The target is a STAS domain-containing protein from unclassified Streptomyces.

Target sequence: MTYSEAAPVARESGAGRSGARSPSRATASDPAQMMVVEYEHHGVWVVAAHGACDLQSVAGLEEALTTAVWRHPKVVLDASGISFADSSLLNVLIMAHRAGALRLAAPRPQLQRLLGLTGLDAVLYVRATVEEAAVC

Starting binder, the first reference: PSSYRIRFEPEDESDEEARRILEEFKKKGEKHPVRELFESAKHGTPEGYEVPIGLQDDEVVVRIYRLSEEYLLNN

The two are predicted to dock like this:
Amino acid sequence: MTYSEAAPVARESGAGRSGARSPSRATASDPAQMMVVEYEHHGVWVVAAHGACDLQSVAGLEEALTTAVWRHPKVVLDASGISFADSSLLNVLIMAHRAGALRLAAPRPQLQRLLGLTGLDAVLYVRATVEEAAVC
Amino acid sequence: PSSYRIRFEPEDESDEEARRILEEFKKKGEKHPVRELFESAKHGTPEGYEVPIGLQDDEVVVRIYRLSEEYLLNN
Repeated sequence: MTYSEAAPVARESGAGRSGARSPSRATASDPAQMMVVEYEHHGVWVVAAHGACDLQSVAGLEEALTTAVWRHPKVVLDASGISFADSSLLNVLIMAHRAGALRLAAPRPQLQRLLGLTGLDAVLYVRATVEEAAVC
Repeated sequence: PSSYRIRFEPEDESDEEARRILEEFKKKGEKHPVRELFESAKHGTPEGYEVPIGLQDDEVVVRIYRLSEEYLLNN
């Protein structure tokens, strides 16, 4: 939403305003919406995501990451707020990694285990902190 | 590799095609590591389903969802 070096921009995900995916079909279980905040820090674009990430909630984050890697020379996903993830997120990470310079920061233990089970911890650039991810 | 229980969850139990697809993944999961299930599922299926693979309480959970008509029209 903004491309300045100014304050972070918060963006709701899964709100049903996106194009290709239609999450407005069924919300039988209403998990908390993902919140996506974006900002620039010392030449590195940071996308910070909060909430549970599944097929029904991933669309906003997918759009944010896809756009960010197109527009910026390096993008860090701050995963410290992601409380749950499945392969829906992993697919987005793979595509963003192939499209640009993506770094994954601060995954919680469950996401870390999923990365290990799928072998993606050997493919993606994963670091314990945003600061470490920004400089690799 | 660790031994994991794998649980399969259809979104719509009346969807016979989805159940058949899950049976194929179940057979694969009985013979192959989780990484191979993920590789098979990561681009969806030719029939137009997504098959997310996750972890819940140290159990691998395989779900299936029908892709929307909007997605199919855009591809």

The structures here are computed models, and every statement about how well a design binds comes from a predicted interface score, not from an experiment.

## Mutant 1: E50D and V51I

This mutant changes two neighbours on the binder's second strand, E50D and V51I, and it ranks worse than the starting design. In the reference, E50 lies against the target's L55, while V51 only grazes the target's S87. Both contacts survive in the mutant, but the pose shifts and the binder's Y65, on strand 3, loses its packing on L55. Aspartate keeps the charge of glutamate on a shorter side chain, which may support this edge less well, though the pair cannot be separated. The reference stays as it was.

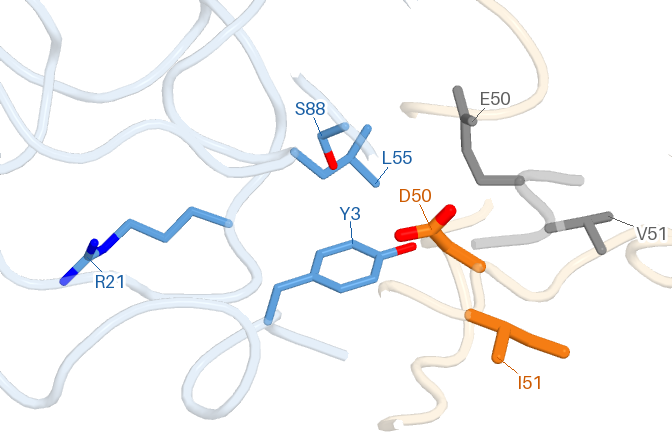
Close-up of E50D and V51I, with the old side chains in gray, the new ones in orange and target residues Y3, R21, L55 and S88 in blue. Only one of the repeated predictions is pictured each time, with dashes for its possible hydrogen bonds; the discussion ignores those that don't recur across predictions.

## Mutant 2: D57G

The single change D57G, in the loop after strand 2, is predicted to boost binding. D57 makes no steady contact with the target, and G57 does little more than brush the target's R113. Losing an acid close to an arginine might be expected to hurt, so charge does not explain the gain. What the model does show is a shifted pose in which the binder's L55 now also packs on the target's L114. Glycine's small size may make that shift easier. D57G is carried forward into the new reference.

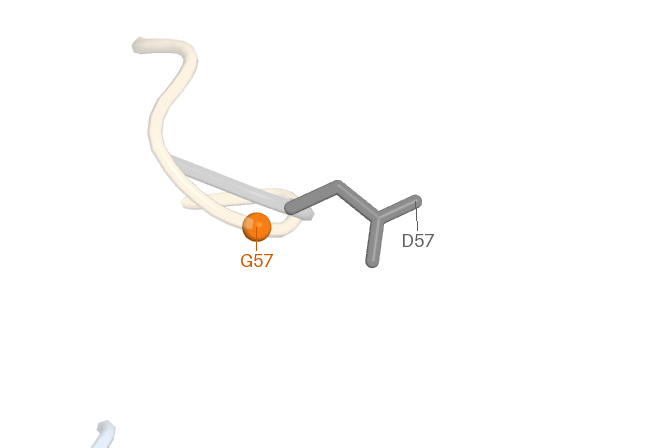
Close-up of D57G, where no target residue is close enough to be drawn.

## Mutant 3: R35Q and E70K

Here R35Q on helix 2 is combined with E70K on helix 3, and the modelled interaction gets much weaker. In the reference, R35 packs on the target's T118 and E70 sits at the edge of contact with the target's R17. Q35 leans on L117 instead, and K70 has no steady partner. Y65 gains packing on the target's Q56, which evidently does not compensate. Putting a positive charge near R17 is unfavourable on simple grounds, but the loss could equally come from position 35. Neither change is kept.

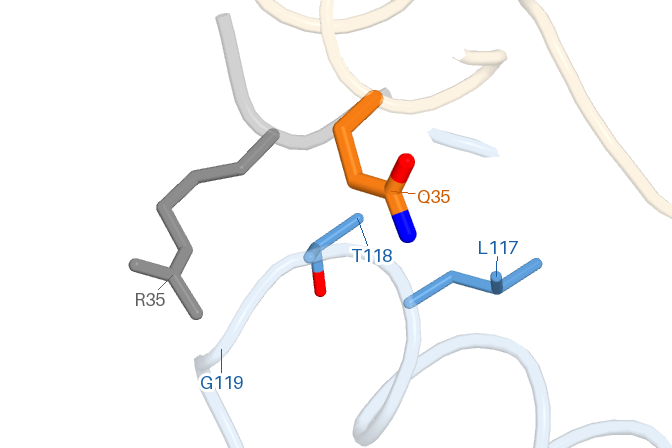
Close-up of R35Q, with target residues L117, T118 and G119 drawn.

## Mutant 4: V34T and K42M

Two helix 2 changes, V34T and K42M, together rank far worse than the reference. V34 makes a marginal contact with the target's L117, and T34 loses it. The backbone of K42 hydrogen-bonds to the target's N91; in the mutant that bond is gone and M42 packs on L90 instead. The pose also moves, and the binder's F38 no longer packs on S87. A greasy methionine gains a hydrophobic contact here, yet this does not seem to make up for the lost bond and the disturbed neighbour. The reference is unchanged.

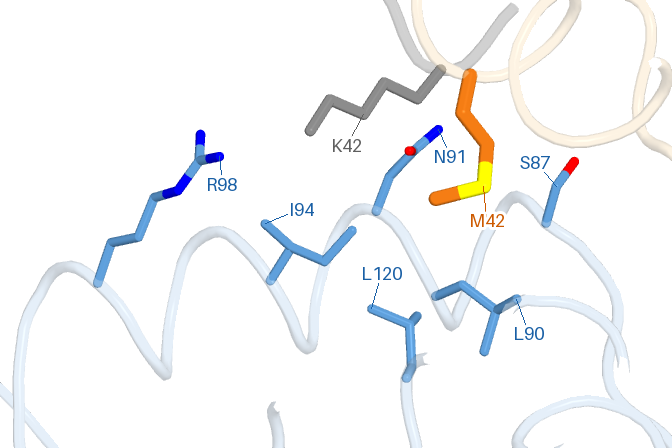
Close-up of K42M, with target residues S87, L90, N91, I94, R98 and L120 drawn.

## Mutant 5: V51F

V51F, made alone on strand 2, is predicted to diminish binding severely. The valine it replaces touches the target only lightly, at S87. With phenylalanine, the model no longer settles on a dependable placement of the binder, so there are no new contacts to interpret. A plausible reading is that the much larger ring does not fit where a small side chain did. V51 therefore remains in the reference.

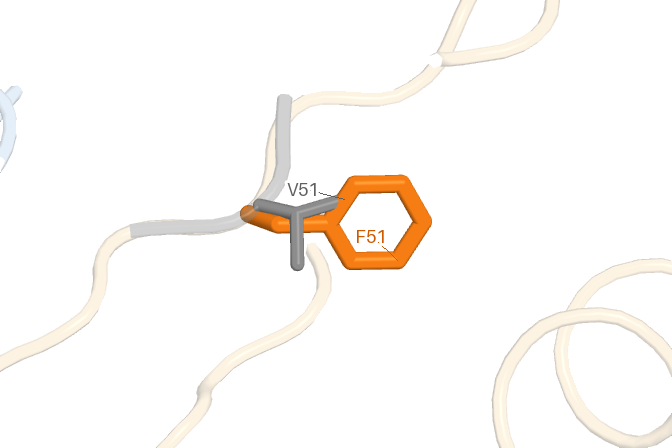
Close-up of V51F, with the mutant laid onto the earlier design's pose and no target residue close enough to be drawn.

## Mutant 6: K42D

K42D returns to helix 2 as a single change, and it ranks worse. The backbone hydrogen bond from position 42 to the target's N91 disappears, leaving D42 with only a glancing contact there. Charge alone would have suggested the opposite result, since K42 sits near the target's R98, a like charge, and an aspartate should be more welcome beside it. The lost bond and the shorter side chain are the likelier reasons. The lysine stays.

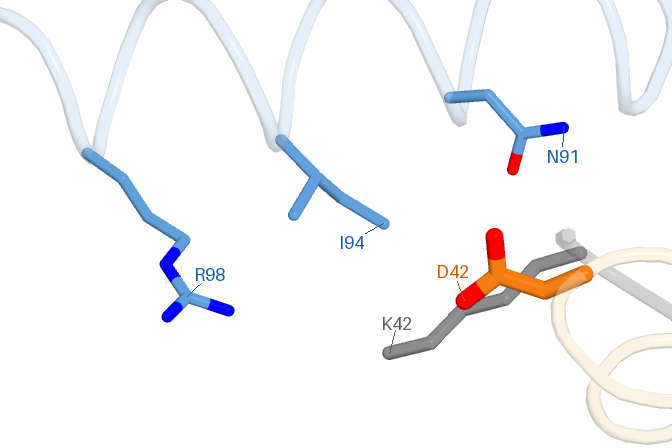
Close-up of K42D, with target residues N91, I94 and R98 drawn.

## Mutant 7: L55Q and E70Y

L55Q at the end of strand 2 comes with E70Y on helix 3, and the predicted interaction becomes far weaker. L55 is a central contact in the reference, packed on the target's R113, L114 and L117, whereas E70 merely skims R17. The model finds no reliable way to dock this mutant, so its contacts cannot be read. Placing a polar amide against two leucines is a reasonable suspect, but E70Y is not ruled out. Both changes are dropped.

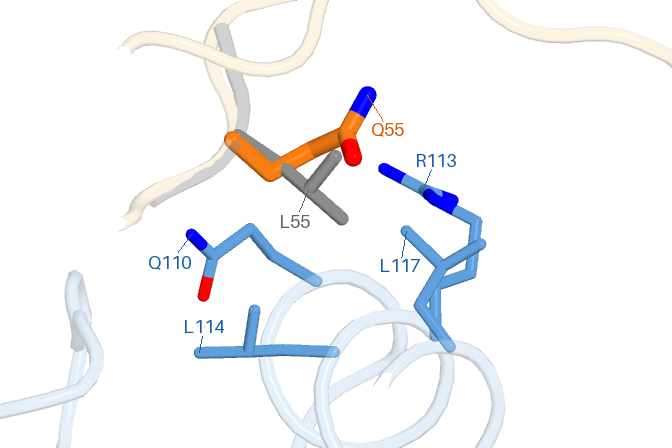
Close-up of L55Q, with the mutant laid onto the earlier design's pose and target residues Q110, R113, L114 and L117 drawn.

## Mutant 8: R35N and F38W

R35N and F38W, both on helix 2, give a mutant that ranks far worse than the reference. F38 is the broadest contact in the design, covering the target's S87, L90, I94, T118 and L120. W38 keeps most of that, loses I94, and adds packing and a hydrogen bond to N91. N35 still packs on T118, as the arginine did. The listed contacts therefore do not account for so large a drop. The bulk of tryptophan may strain the fit, and the shortened side chain at 35 may also contribute.

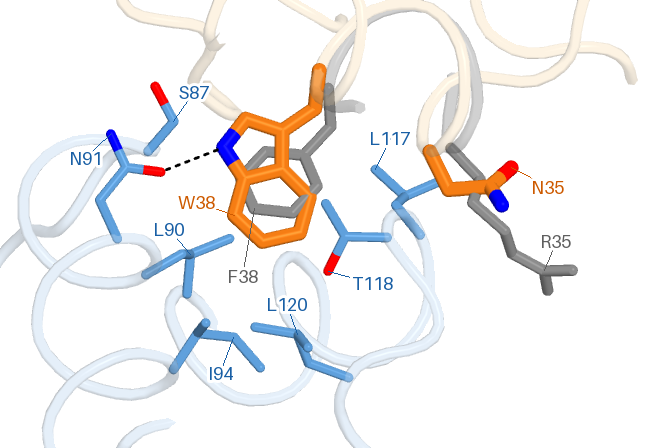
Close-up of F38W and R35N, with target residues S87, L90, N91, L117, I94, T118 and L120 drawn.

## Mutant 9: F38Y and K42R

This mutant pairs F38Y with K42R on helix 2, and the modelled interaction gets stronger. Y38 keeps every packing contact of the phenylalanine and adds a hydrogen bond to the target's N91. R42 gives up the backbone bond to N91 but packs on N91 and I94, even with the like charge of R98 nearby. Elsewhere, the binder's D58 forms a salt bridge with R113, while P52 loses its packing on L55. Tyrosine suits a pocket that is greasy with a polar residue at its side, though the pair shares the credit. Both changes join the reference.

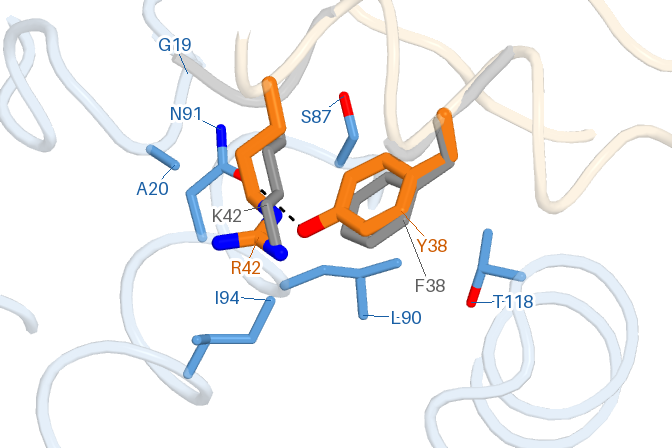
Close-up of F38Y and K42R, with the old binder laid onto the new pose and target residues G19, A20, S87, L90, N91, I94 and T118 drawn.

## Mutant 10: E50A

E50A, a single change on strand 2, is predicted to diminish binding by a large margin. In the reference, the glutamate packs on the target's L55. Cut back to alanine, the design loses its dependable pose, and no contact at position 50 can be trusted. Since nothing else is altered, the loss belongs to this change. Alanine has neither the length nor the charge of glutamate, and the result does not say which matters more. E50 is retained.

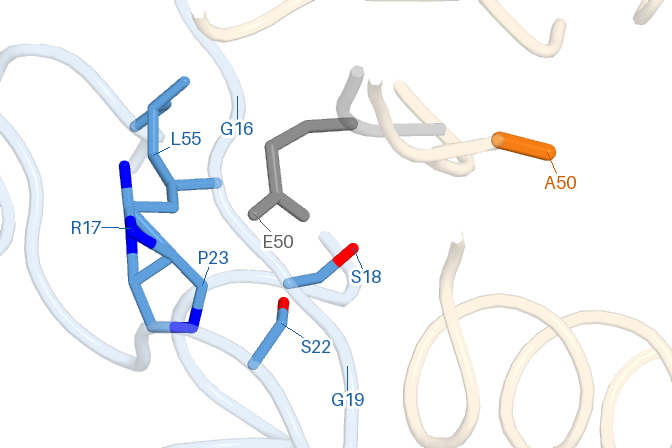
Close-up of E50A, with the mutant laid onto the earlier design's pose and target residues G16, R17, S18, G19, S22, P23 and L55 drawn.

## Mutant 11: L22A and P52V

L22A on helix 1 and P52V on strand 2 together rank better than the reference. Position 22 has no steady contact with the target before or after. At position 52, the proline only skims the target's D86, S87 and S88, while V52 packs on L55 and D86. The pose shifts, and the binder's Y4 lets go of L117. The new valine contact with a leucine is the most visible reason for the gain, but L22A could act indirectly through the binder's own fold. Both changes are carried forward.

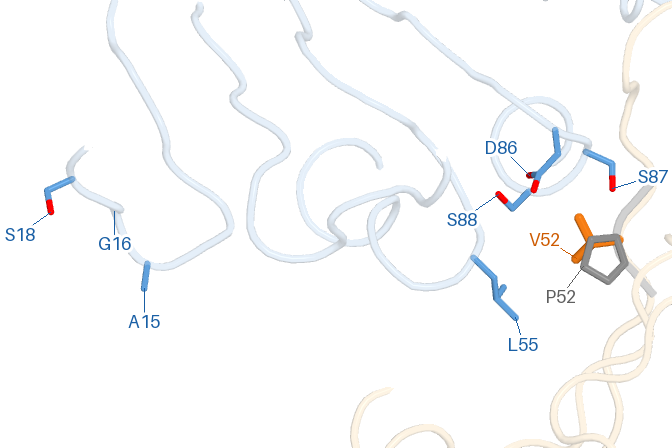
Close-up of P52V, with target residues A15, G16, S18, L55, D86, S87 and S88 drawn.

## Mutant 12: Y71F

Y71F, alone on helix 3, leaves the predicted binding about where it was. Y71 grazes the target's L55; F71 packs on both L55 and Q56 after a shift in pose. That looks like a better contact, yet it brings no predicted advantage, a reminder that extra packing at the rim need not count for much. With nothing gained, the reference keeps its tyrosine.

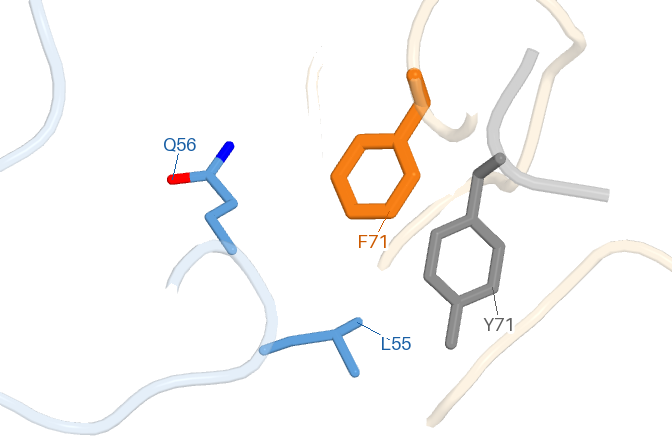
Close-up of Y71F, with the old binder laid onto the new pose and target residues L55 and Q56 drawn.

## Mutant 13: L55M and Y71M

With L55M on strand 2 and Y71M on helix 3, the mutant ranks worse. On paper the contacts improve: M55 still packs on R113, L114 and L117 and its backbone bonds to Q110, M71 packs on the target's L55, and Y4 regains L117. The contact list therefore does not explain the loss. Methionine is more flexible than leucine, so holding it in place may cost more, but that remains a guess. The reference is unchanged.

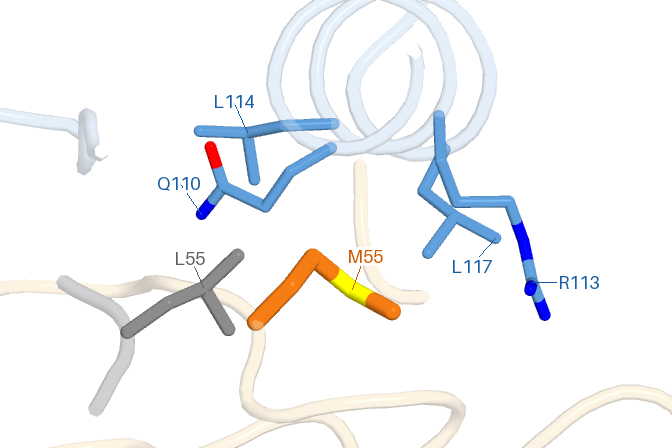
Close-up of L55M, with target residues Q110, R113, L114 and L117 drawn.

## Mutant 14: R42I and E50Q

R42I on helix 2 and E50Q on strand 2 are tested together, and the modelled interaction gets weaker. R42 packs on the target's I94, but I42 only grazes N91. E50 packs on L55, but Q50 has just light contact with L55 and N91. Both positions thus lose firm packing. Isoleucine is shorter than arginine, which may explain its weaker reach, and neither change can be blamed on its own. R42 and E50 stay.

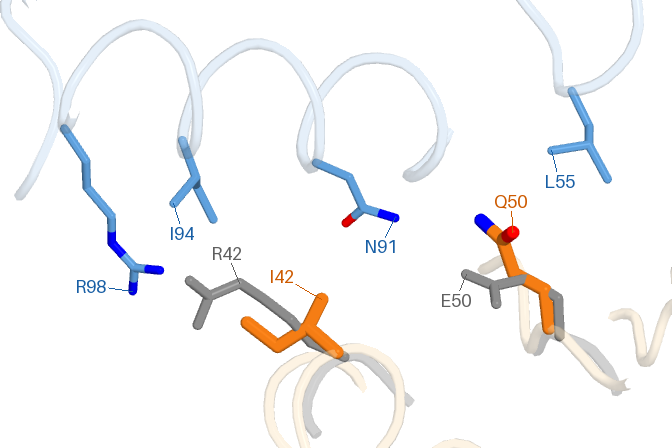
Close-up of R42I and E50Q, with target residues L55, N91, I94 and R98 drawn.

## Mutant 15: G54D and L67T

G54D on strand 2, joined by L67T in a loop, ranks worse than the reference. G54 lightly touches the target's D86 and L114, and D54 packs on F84 and D86. L67 has a slight contact with the target's L55, which T67 loses. More contact at position 54 is no help here, perhaps because it brings one acid up against another. The smaller loss at 67 may add to it. Neither change is adopted.

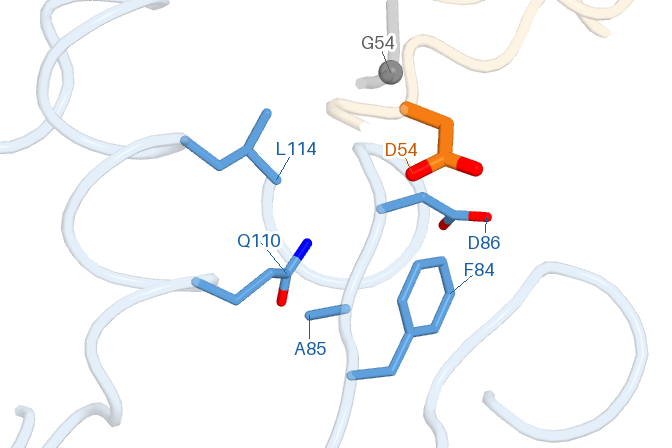
Close-up of G54D, with target residues F84, A85, D86, Q110 and L114 drawn.

## Mutant 16: Y38R and L55V

Y38R on helix 2 and L55V on strand 2 together are predicted to diminish binding greatly. R38 retains L90, T118, L120 and the hydrogen bond to N91, but loses S87 and I94. V55 keeps the leucine's packing on R113, L114 and L117 and adds a backbone bond to Q110. Nearby, R35 loses its backbone hydrogen bond with L117, and R42 its packing on I94. A charged side chain is a poor match for this largely greasy surface, which makes position 38 the likelier source of the trouble, without proving it.

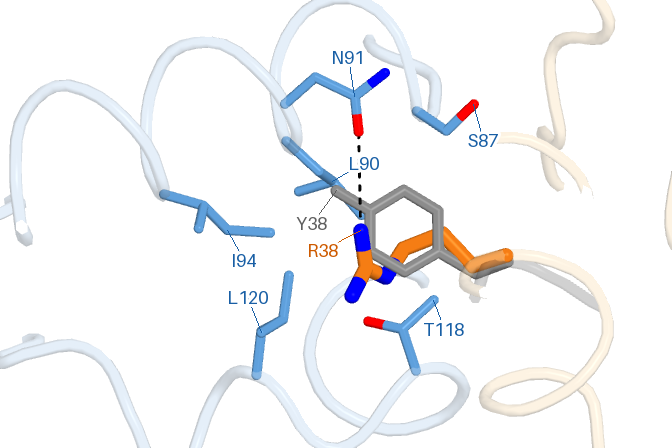
Close-up of Y38R, with the old binder laid onto the new pose and target residues S87, L90, N91, I94, T118 and L120 drawn.

## Mutant 17: Y38I

Y38I tests the same helix 2 position alone, and it ranks far worse than the reference. Of the tyrosine's contacts, only the packing on S87 remains; L90, I94, T118, L120 and the hydrogen bond to N91 all go, as does R35's backbone bond with L117. Isoleucine is greasy but smaller, and it has neither a ring nor a polar group, so it probably cannot fill the space or satisfy N91. The tyrosine stays.

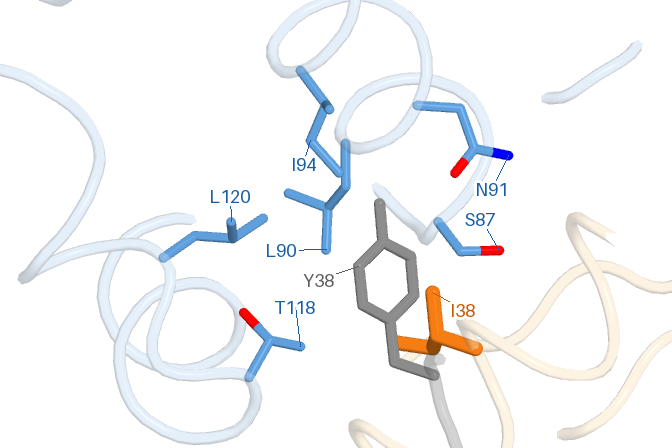
Close-up of Y38I, with target residues S87, L90, N91, I94, T118 and L120 drawn.

## The best design and what this target wants

The best design overall is the reference set by mutant 11, which carries L22A, F38Y, K42R, P52V and D57G. It is predicted to bind far better than the starting design.

Final binder: PSSYRIRFEPEDESDEEARRIAEEFKKKGEKHPVRELYESARHGTPEGYEVVIGLQGDEVVVRIYRLSEEYLLNN

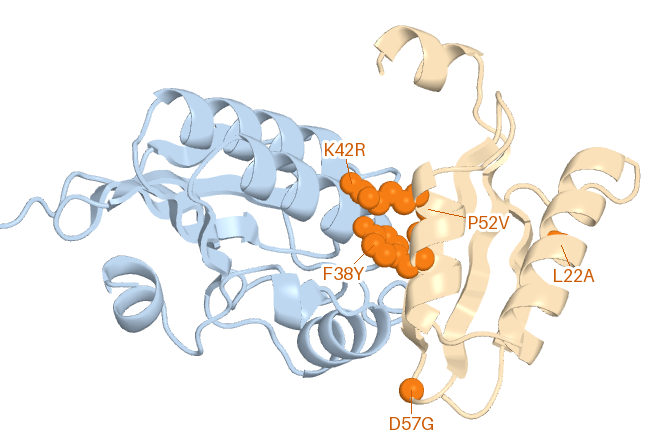
The whole final complex, with the target in pale blue, the binder in pale orange and the side chains that differ from the start shown as orange spheres.

The predictions favor a binder that puts an aromatic side chain with a polar tip at position 38, where it meets the target's S87, L90, I94, T118 and L120 and hydrogen-bonds to N91. Isoleucine fails there by itself; tryptophan and arginine fail in pairs, even though both keep a bond to N91, so that bond is not enough without the right shape.

Beside it, position 42 is best served by a long, positively charged side chain, despite the nearby R98. Aspartate alone ranks worse, as do the pairs containing methionine or isoleucine. R35, which packs on T118, is best left alone, since both pairs that shorten it rank far worse.

On strand 2, the predictions favor leucine at 55, against R113, L114 and L117. Glutamine, methionine and valine all appear in losing pairs, so the preference is consistent but not isolated. Glutamate at 50 supports the contact with the target's L55: alanine alone is very damaging, and aspartate and glutamine rank worse in company. Valine at 52 appears useful against L55 and D86, with L22A sharing the credit. Position 51 should stay small, given the failure of phenylalanine.

In the loop, glycine at 57 is favored on its own evidence. D58 forms a salt bridge with R113 and seems worth keeping, although it is never varied. An added acid near D86 is best avoided, with the caution that G54D is seen only alongside L67T. Finally, more contacts do not guarantee a better prediction, as Y71F and the methionine pair show.